# Designing a minibinder against an Alphaproteobacteria glutaredoxin

Target sequence: MNENNKVVIYTSSLCGFCYKAKVLLSNYDIEFTEINIDNDYDKRTEMILKANGKTTVPQIFLGSEHIGGCDDLYELARENKLEIFNN

Starting binder sequence: RSYDEVLDEIKEVIPVIYPEMYPYDEDAGYYGEDTAESFVIVILEEDREEALAFVDHQIRNVERLKRQSDDPERYERMLELLYELRELIRRQ

Structure prediction before any mutation:
């Protein structure tokens, strides 16, 4: 068992790409923790620091690894690499 | 009102209600860096059923924000626009 392979996604409301990323994760039965940054300056700052200064949503992490945004997640899916998220 | 007119107004209202989380990178349209652009892209590129599900999802999000806010009035215009958009999609 590897409990360090937790998937975390930072989101905001009204964000279309956040919605699409969550749909993709759900379609692969990948459990994830959503951290919504709406009106939450501390969570927004946390995201920016972890994403090496990126200020946009979504930002997706697998454990300590920064996966990137929606496009990066969809690219992994096209390459059949999302199986690592289920372990 | 037309579909495009409602979407244009939604794009204008988004940064007004979320100024601290809306980055000013107006060149980033393709990479999910602009919430307003990505909202419009989902509406325009997904089928009718997915667009409706997305709008319903966003209505729930804004209703939650309004319930949690000390200034619930700031969300009312966005809800009106989302309700109007949902009706326009249903009529297609």
């Amino acid at each position: 068992m590897n409990e360090n392979n937790k998937v975390v996604i930072y989101t905001s409301s009204l964000c279309g790409f956040c919605y699409k990323a969550k749909v993709l994760l759900s379609n692969y039965d990948i459990e994830f923790t959503e951290i919504n940054i709406d009106n939450d300056y501390d969570k927004r700052t946390e995201m920016i620091l972890k994403a090496n200064g990126k200020t946009t949503v979504p930002q997706i992490f697998l454990g300590s690894e920064h996966i990137g945004g929606c496009d990066d997640l969809y690219e992994l899916a096209r390459e059949n690499k999302l199986e690592i998220f289920n372990n | 009102r037309s579909y495009d007119e409602v979407l244009d107004e939604i794009k204008e209202v988004i940064p007004v209600i979320y100024p601290e989380m809306y980055p000013y990178d107006e060149d980033a349209g393709y990479y999910g860096e602009d919430t307003a652009e990505s909202f419009v892209i989902v509406i325009l590129e997904e089928d009718r059923e997915e667009a409706l599900a997305f709008v319903d999802h966003q209505i729930r999000n804004v209703e939650r924000l309004k319930r949690q806010s000390d200034d619930p009035e700031r969300y009312e215009r966005m809800l009106e626009l989302l309700y109007e958009l949902r009706e326009l999609i249903r009529r297609q």

The target is a glutaredoxin from an Alphaproteobacteria bacterium. Its site centres on the S12–C15 loop and the following helix, which presents G16, F17, Y19, K20 and K22. Nearby lie the target's I37–D40 loop, helical Y41 and R44, and T55–V57 loop. The 92-residue binder meets this surface mainly with its second and third helices.

All structures and binding effects here are model predictions, and experiments might show otherwise. Each variant is compared with its parent, the best design up to that point, and every change is to the binder.

## Helix 3 and the loop after helix 1

H57Y/Q58I, in helix 3, is predicted to bind better and becomes the parent. Tyrosine keeps the histidine's packing on target Y19 and also reaches target K22, forming a hydrogen bond. Isoleucine gives up the glutamine's backbone hydrogen bond to target L14 but still packs there, plausibly a better match for a greasy leucine. The pose also shifts, which makes the credit hard to divide.

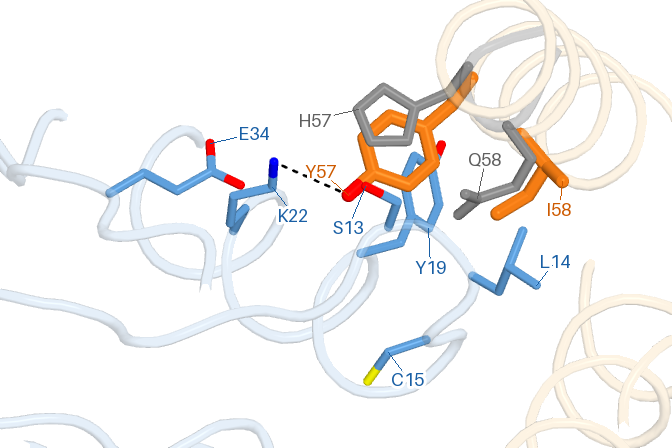
H57Y/Q58I beside target L14, Y19 and K22, with old side chains gray, new ones orange and target residues blue. Only one of the repeated predictions is pictured each time, with dashes for its possible hydrogen bonds; the text goes by what most predictions agree on, which may be fewer bonds.

For Y22F/E63K/E87R the predicted effect is positive, and all three changes are kept. Only position 22, in the loop after helix 1, touches the target. Removing its hydroxyl ends hydrogen bonds to target S12 and D38, while the ring stays on I37 and D38 and adds R44. Packing may matter more here than polar bonds, though the two charge reversals could contribute indirectly.

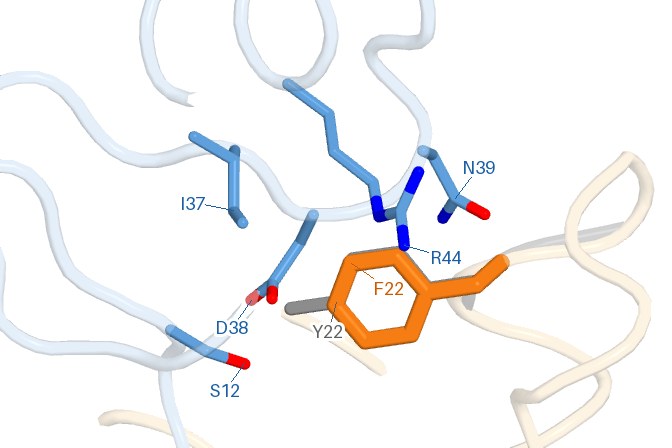
Y22F with target S12, I37, D38 and R44.

## Helices 2 and 3 along the site

T35L/E46R/F54Q is expected to be a much weaker binder. Position 35, in helix 2, trades contact with target L14 for C15. Arginine at loop position 46 replaces a salt bridge to target K20 with a like charge, and glutamine at helix 3 position 54 loses the ring's contact with target G16. Repulsion and poorer packing are both plausible costs.

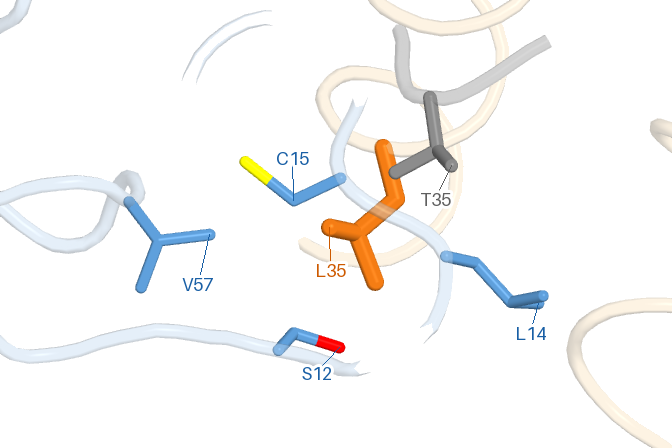
T35L near target L14, C15 and V57.

Y31E/Y57L/R64N is predicted to bind worse. In helix 2, glutamate keeps the hydrogen bond to target T55 and forms a salt bridge with R44, but lacks the tyrosine's packing on that arginine. In helix 3, L57 no longer reaches target K22, and N64 drops the hydrogen bond to target S13. The new charge pair apparently cannot offset these losses.

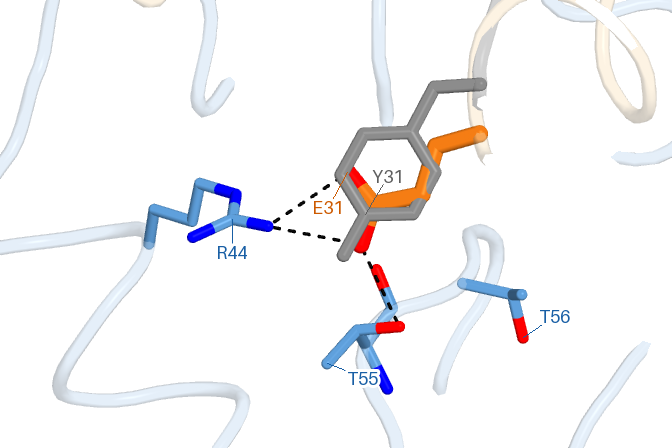
Y31E facing target R44, T55 and T56.

The predicted effect of Y30A/Y57T/V62A is strongly negative. Threonine retains target Y19 but loses K22, whereas Y30 had no steady contact and V62 only grazed target L14. The pose shifts, and binder M21 and D25 lose bonds to target N39 and R44. Shrinking three side chains together may alter how the binder supports its binding face.

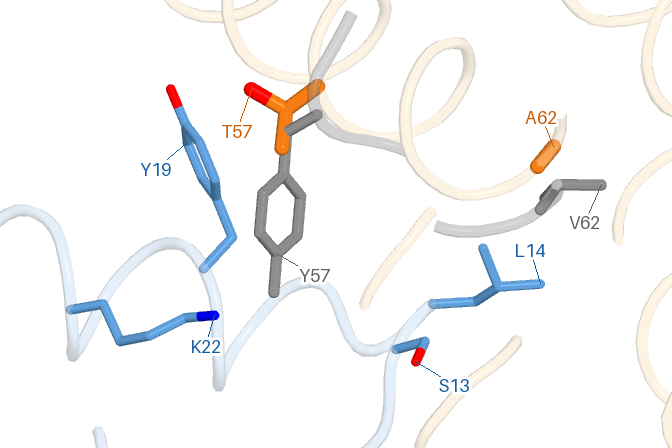
Y57T/V62A with target S13, L14, Y19 and K22.

Y18L/D25E/F54I is expected to be a weaker binder. Leucine in helix 1 exchanges a hydrogen bond to target S12 for packing on L14, and E25, in the following loop, preserves the salt bridge to target R44. I54 touches target Y19 and K20 but leaves G16. Glycine has no side chain, so a flat ring may cover it better than a branched group does.

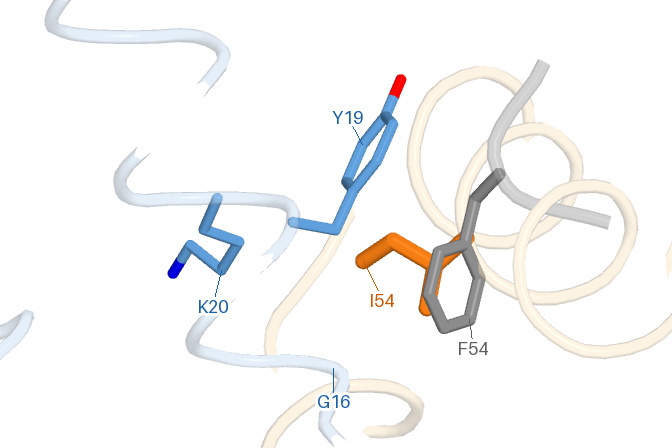
F54I beside target G16, Y19 and K20.

E45D/F54W/I58M is predicted to bind far worse. The shorter aspartate in helix 2 loses the salt bridge to target K20. W54 and M58 keep their predecessors' partners, target G16, Y19 and L14, yet binder M21 and F22 lose contacts elsewhere. Touching the same residues need not mean fitting equally well, and the larger ring may be hard to accommodate.

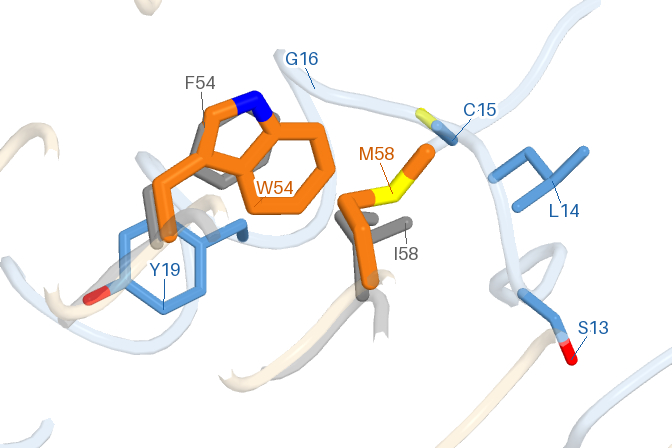
F54W/I58M around target L14, G16 and Y19.

## The flanking loops and the G16–K22 helix

M21L/P23L/F54Q has a large negative predicted effect. At the end of helix 1, M21 packs on target L14 and D38 and makes a backbone hydrogen bond with N39. In the shifted pose, leucine lies against N39 and Y41 instead. Binder F22 leaves target I37 and D38, perhaps because the neighbouring proline shaped its loop, and Q54 loses target Y19.

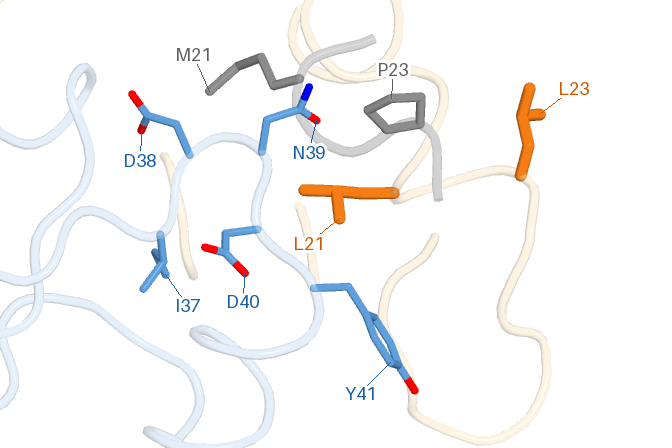
M21L/P23L by target D38, N39 and Y41, with the old binder laid onto the new pose.

Y31T/N61L is expected to be a far weaker binder. Threonine makes none of the tyrosine's hydrogen bonds or packing contacts with target R44 and T55. In helix 3, leucine still touches target S13 but cannot hydrogen-bond to its backbone as asparagine did. Position 31 seems to need reach, and position 61 may prefer a polar group.

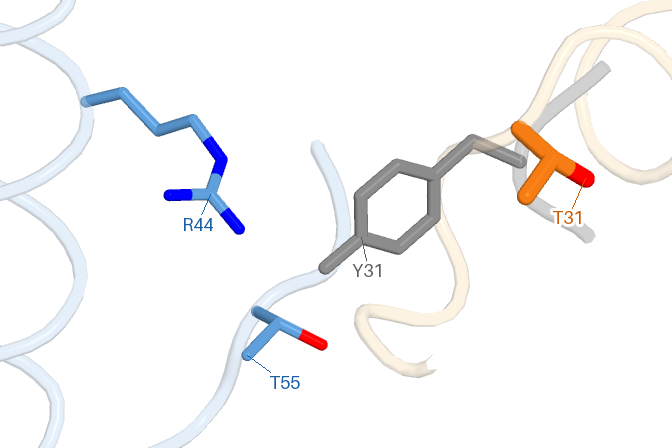
Y31T with target R44 and T55.

Y24N/S38A/F54T is predicted to bind much worse. Alanine in helix 2 stays on target F17 but lacks the hydroxyl that bonded to the G16 backbone. N24, in the loop, and T54 only brush target Y41 and Y19, respectively, where aromatic rings had packed. The thinner coverage probably matters.

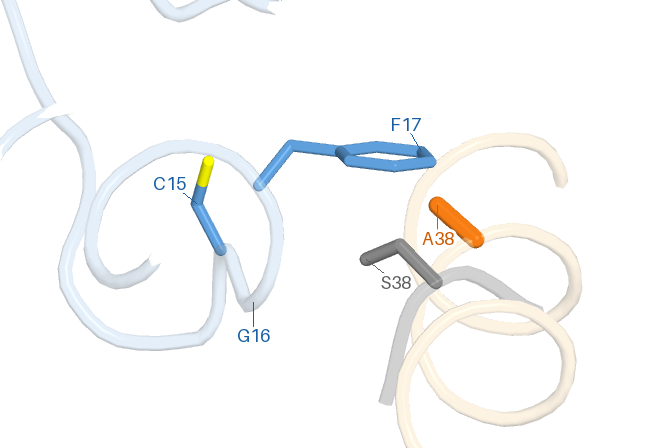
S38A against target C15, G16 and F17.

With F22V/E50M/Y57M the predicted effect is strongly negative. Valine loses all of the ring's packing on target I37, D38 and R44, and M57 loses target K22. In helix 3, M50 swaps a hydrogen bond to target Y19 for wider packing that includes K20 and V23. That extra nonpolar contact does not appear to compensate.

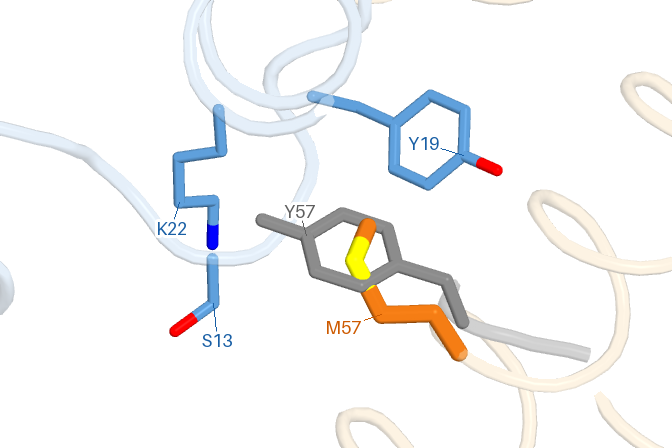
Y57M near target S13, Y19 and K22.

Y31F/F54L/Y57V is expected to be a weaker binder. Without its hydroxyl, the ring at 31 leaves target R44 and T55 for S12 and I37. L54 keeps target G16 and Y19, while V57 keeps only Y19. Two aromatic rings are removed from helix 3 at once, so the decline cannot be pinned on F31.

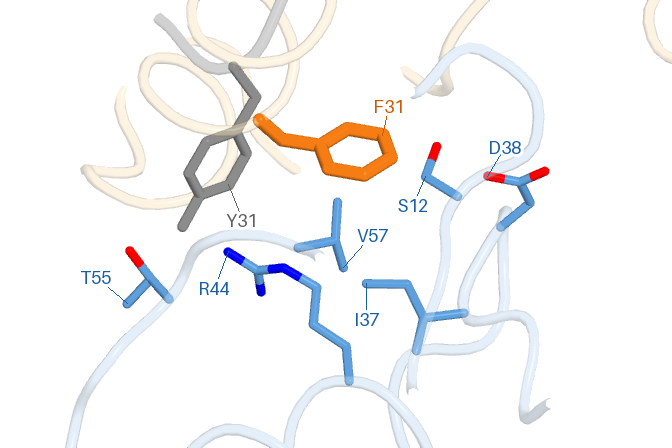
Y31F among target S12, I37, R44 and T55.

D34S/E46F/R67E is predicted to bind better and becomes the parent. Positions 34 and 67 make no steady target contact before or after. F46 gives up the salt bridge to target K20 and packs on both Y19 and K20. A ring against the tyrosine and the lysine's hydrocarbon stem may be worth more than an exposed charge pair, although no variant tests it alone.

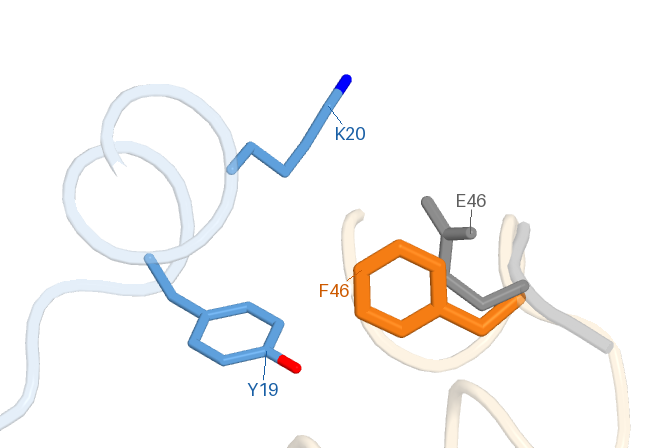
E46F beside target Y19 and K20.

M21I/G29R/Y57H is predicted to bind about as well as the parent, which stays in place. Isoleucine reproduces the methionine's contacts with target L14, D38 and N39, and position 29 stays clear of the target. Histidine keeps target Y19 but loses K22. This suggests that the K22 bond is dispensable, and that Q58I may have mattered more than H57Y in the earlier pair.

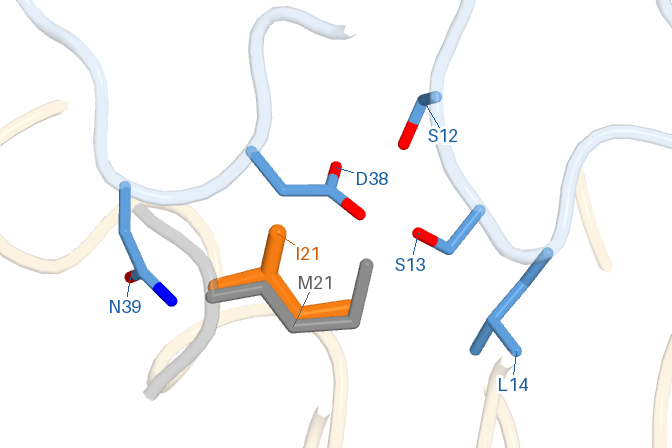
M21I with target L14, D38 and N39.

## Around target L14 and the T55–V57 loop

Y31F/F54N/I58F is expected to be a much weaker binder. No reliable pose emerges, so its contacts cannot be read. In the parent, Y31 bonds to target R44 and T55, F54 covers G16 and Y19, and I58 rests on L14. A small polar residue at 54 and a bulky ring at 58 could disrupt this central packing.

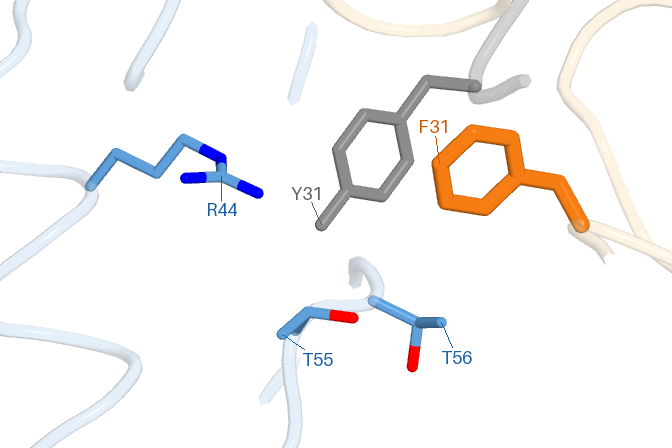
Y31F near target R44, T55 and T56, with the variant laid onto the earlier design's pose.

E45R/F54M/I58A is predicted to bind far worse, and the model cannot place it with confidence. Judging from the parent, arginine would put a positive charge near target K20, methionine would remove the ring over G16 and Y19, and alanine would offer L14 little to pack against.

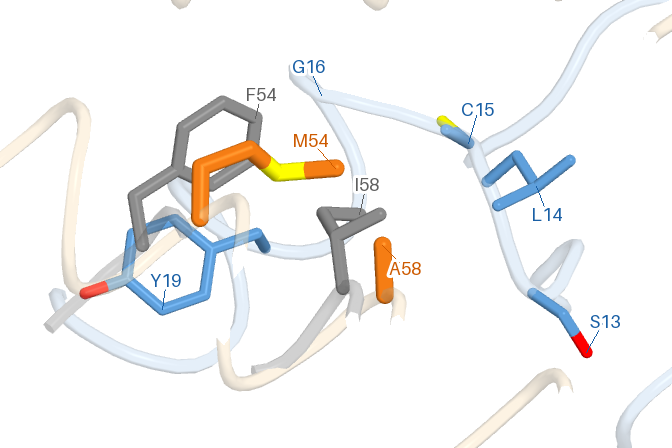
F54M/I58A with target L14, G16 and Y19.

The predicted effect of D25Q/L65R is negative. Neutral glutamine loses the salt bridge to target R44, though binder D27 forms one instead. In helix 3, leucine packed on target S13, whereas arginine only skims S13 and D38 and makes no salt bridge. Binder Y31 also loses its hydrogen bond to target T55, so the cost may be spread over several places.

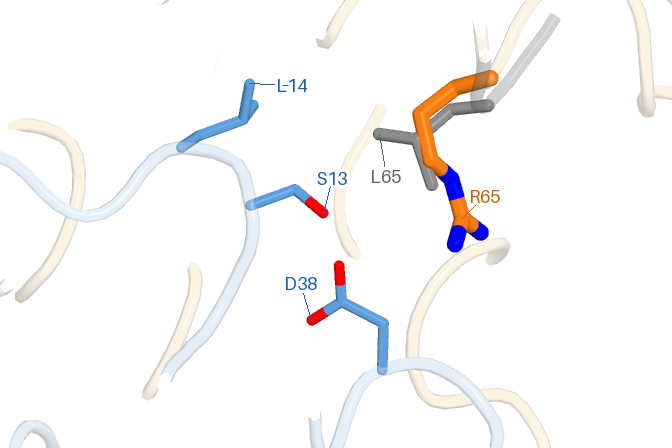
L65R by target S13, L14 and D38.

Y30A/Y31F/T35V is expected to be a stronger binder and becomes the parent. Position 30 has no steady contact either way. F31 trades hydrogen bonds to target R44 and T55 for broad packing on S12, I37 and T55–V57. Valine, shaped like threonine but nonpolar, keeps target L14 and adds C15. This closer packing seems to outweigh binder M21's lost backbone bond to target N39. Y30A and Y31F both appeared in variants predicted to bind worse, so their effects may depend on the accompanying changes.

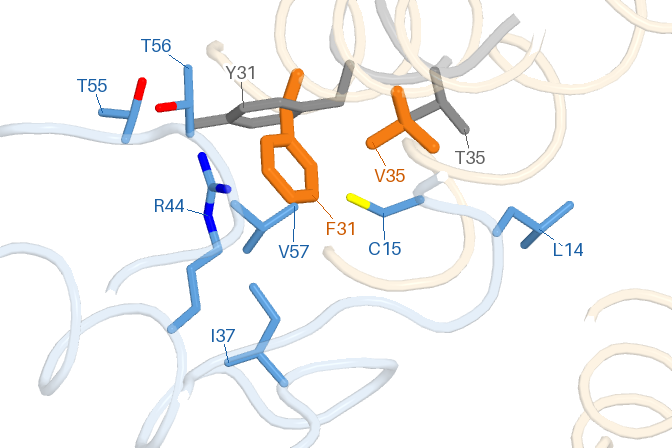
Y31F/T35V among target L14, C15, I37 and T55–V57.

Y18K/E45L/L65A is predicted to bind much worse. None of the new side chains holds a steady contact. Position 18 loses its hydrogen bond to target S12 and its packing on S12 and L14, position 45 its salt bridge to K20, and position 65 its packing on S13 and D38. The pose shifts, consistent with several supports being removed together.

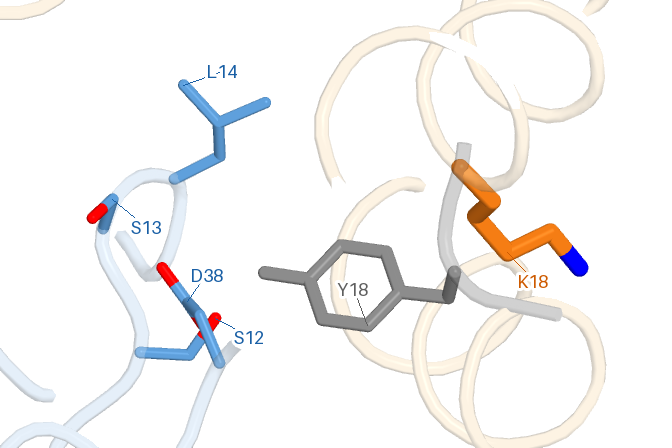
Y18K near target S12, L14 and D38.

## The resulting design

The best design carries Y22F/Y30A/Y31F/D34S/T35V/E46F/H57Y/Q58I/E63K/R67E/E87R. It is predicted to bind far better than the starting binder, with a confidently modelled interface.

Final binder sequence: RSYDEVLDEIKEVIPVIYPEMFPYDEDAGAFGESVAESFVIVILEFDREEALAFVDYIIRNVKRLKEQSDDPERYERMLELLYELRRLIRRQ

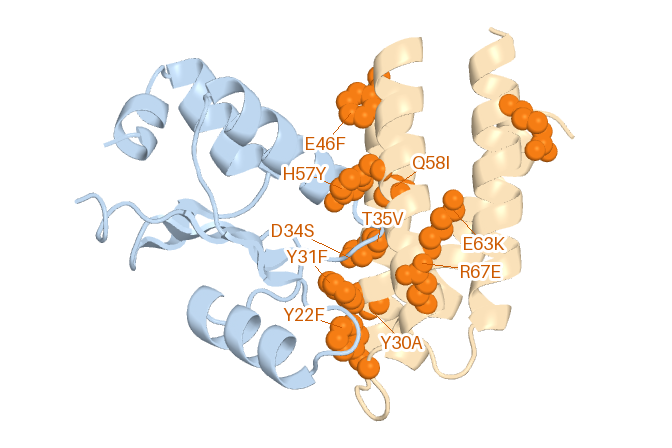
The final complex, with the target pale blue, the binder pale orange and side chains that differ from the start as orange spheres.

## What this target wants

The predictions favor nonpolar packing around target L14 and C15, supplied by binder I14, Y18, V35 and I58. They favor aromatic rings on either side: binder F22 and F31 toward target I37, and F46, F54 and Y57 along target Y19, with histidine apparently acceptable at 57. Every variant replacing F54 is predicted to bind worse, although each carries other changes too.

Polar contacts are favored at particular spots. Acidic binder D25 and E45 pair with target R44 and K20, while Y18 bonds to target S12, and S38 and N61 to the backbone of target G16 and S13. Binder L65 adds packing on target S13 and D38.

The predictions argue against positive charge facing target K20, small side chains at binder 22, 31 or 57, and large size changes at 58. Because changes always come in groups, these preferences are inferences from recurring patterns rather than isolated effects.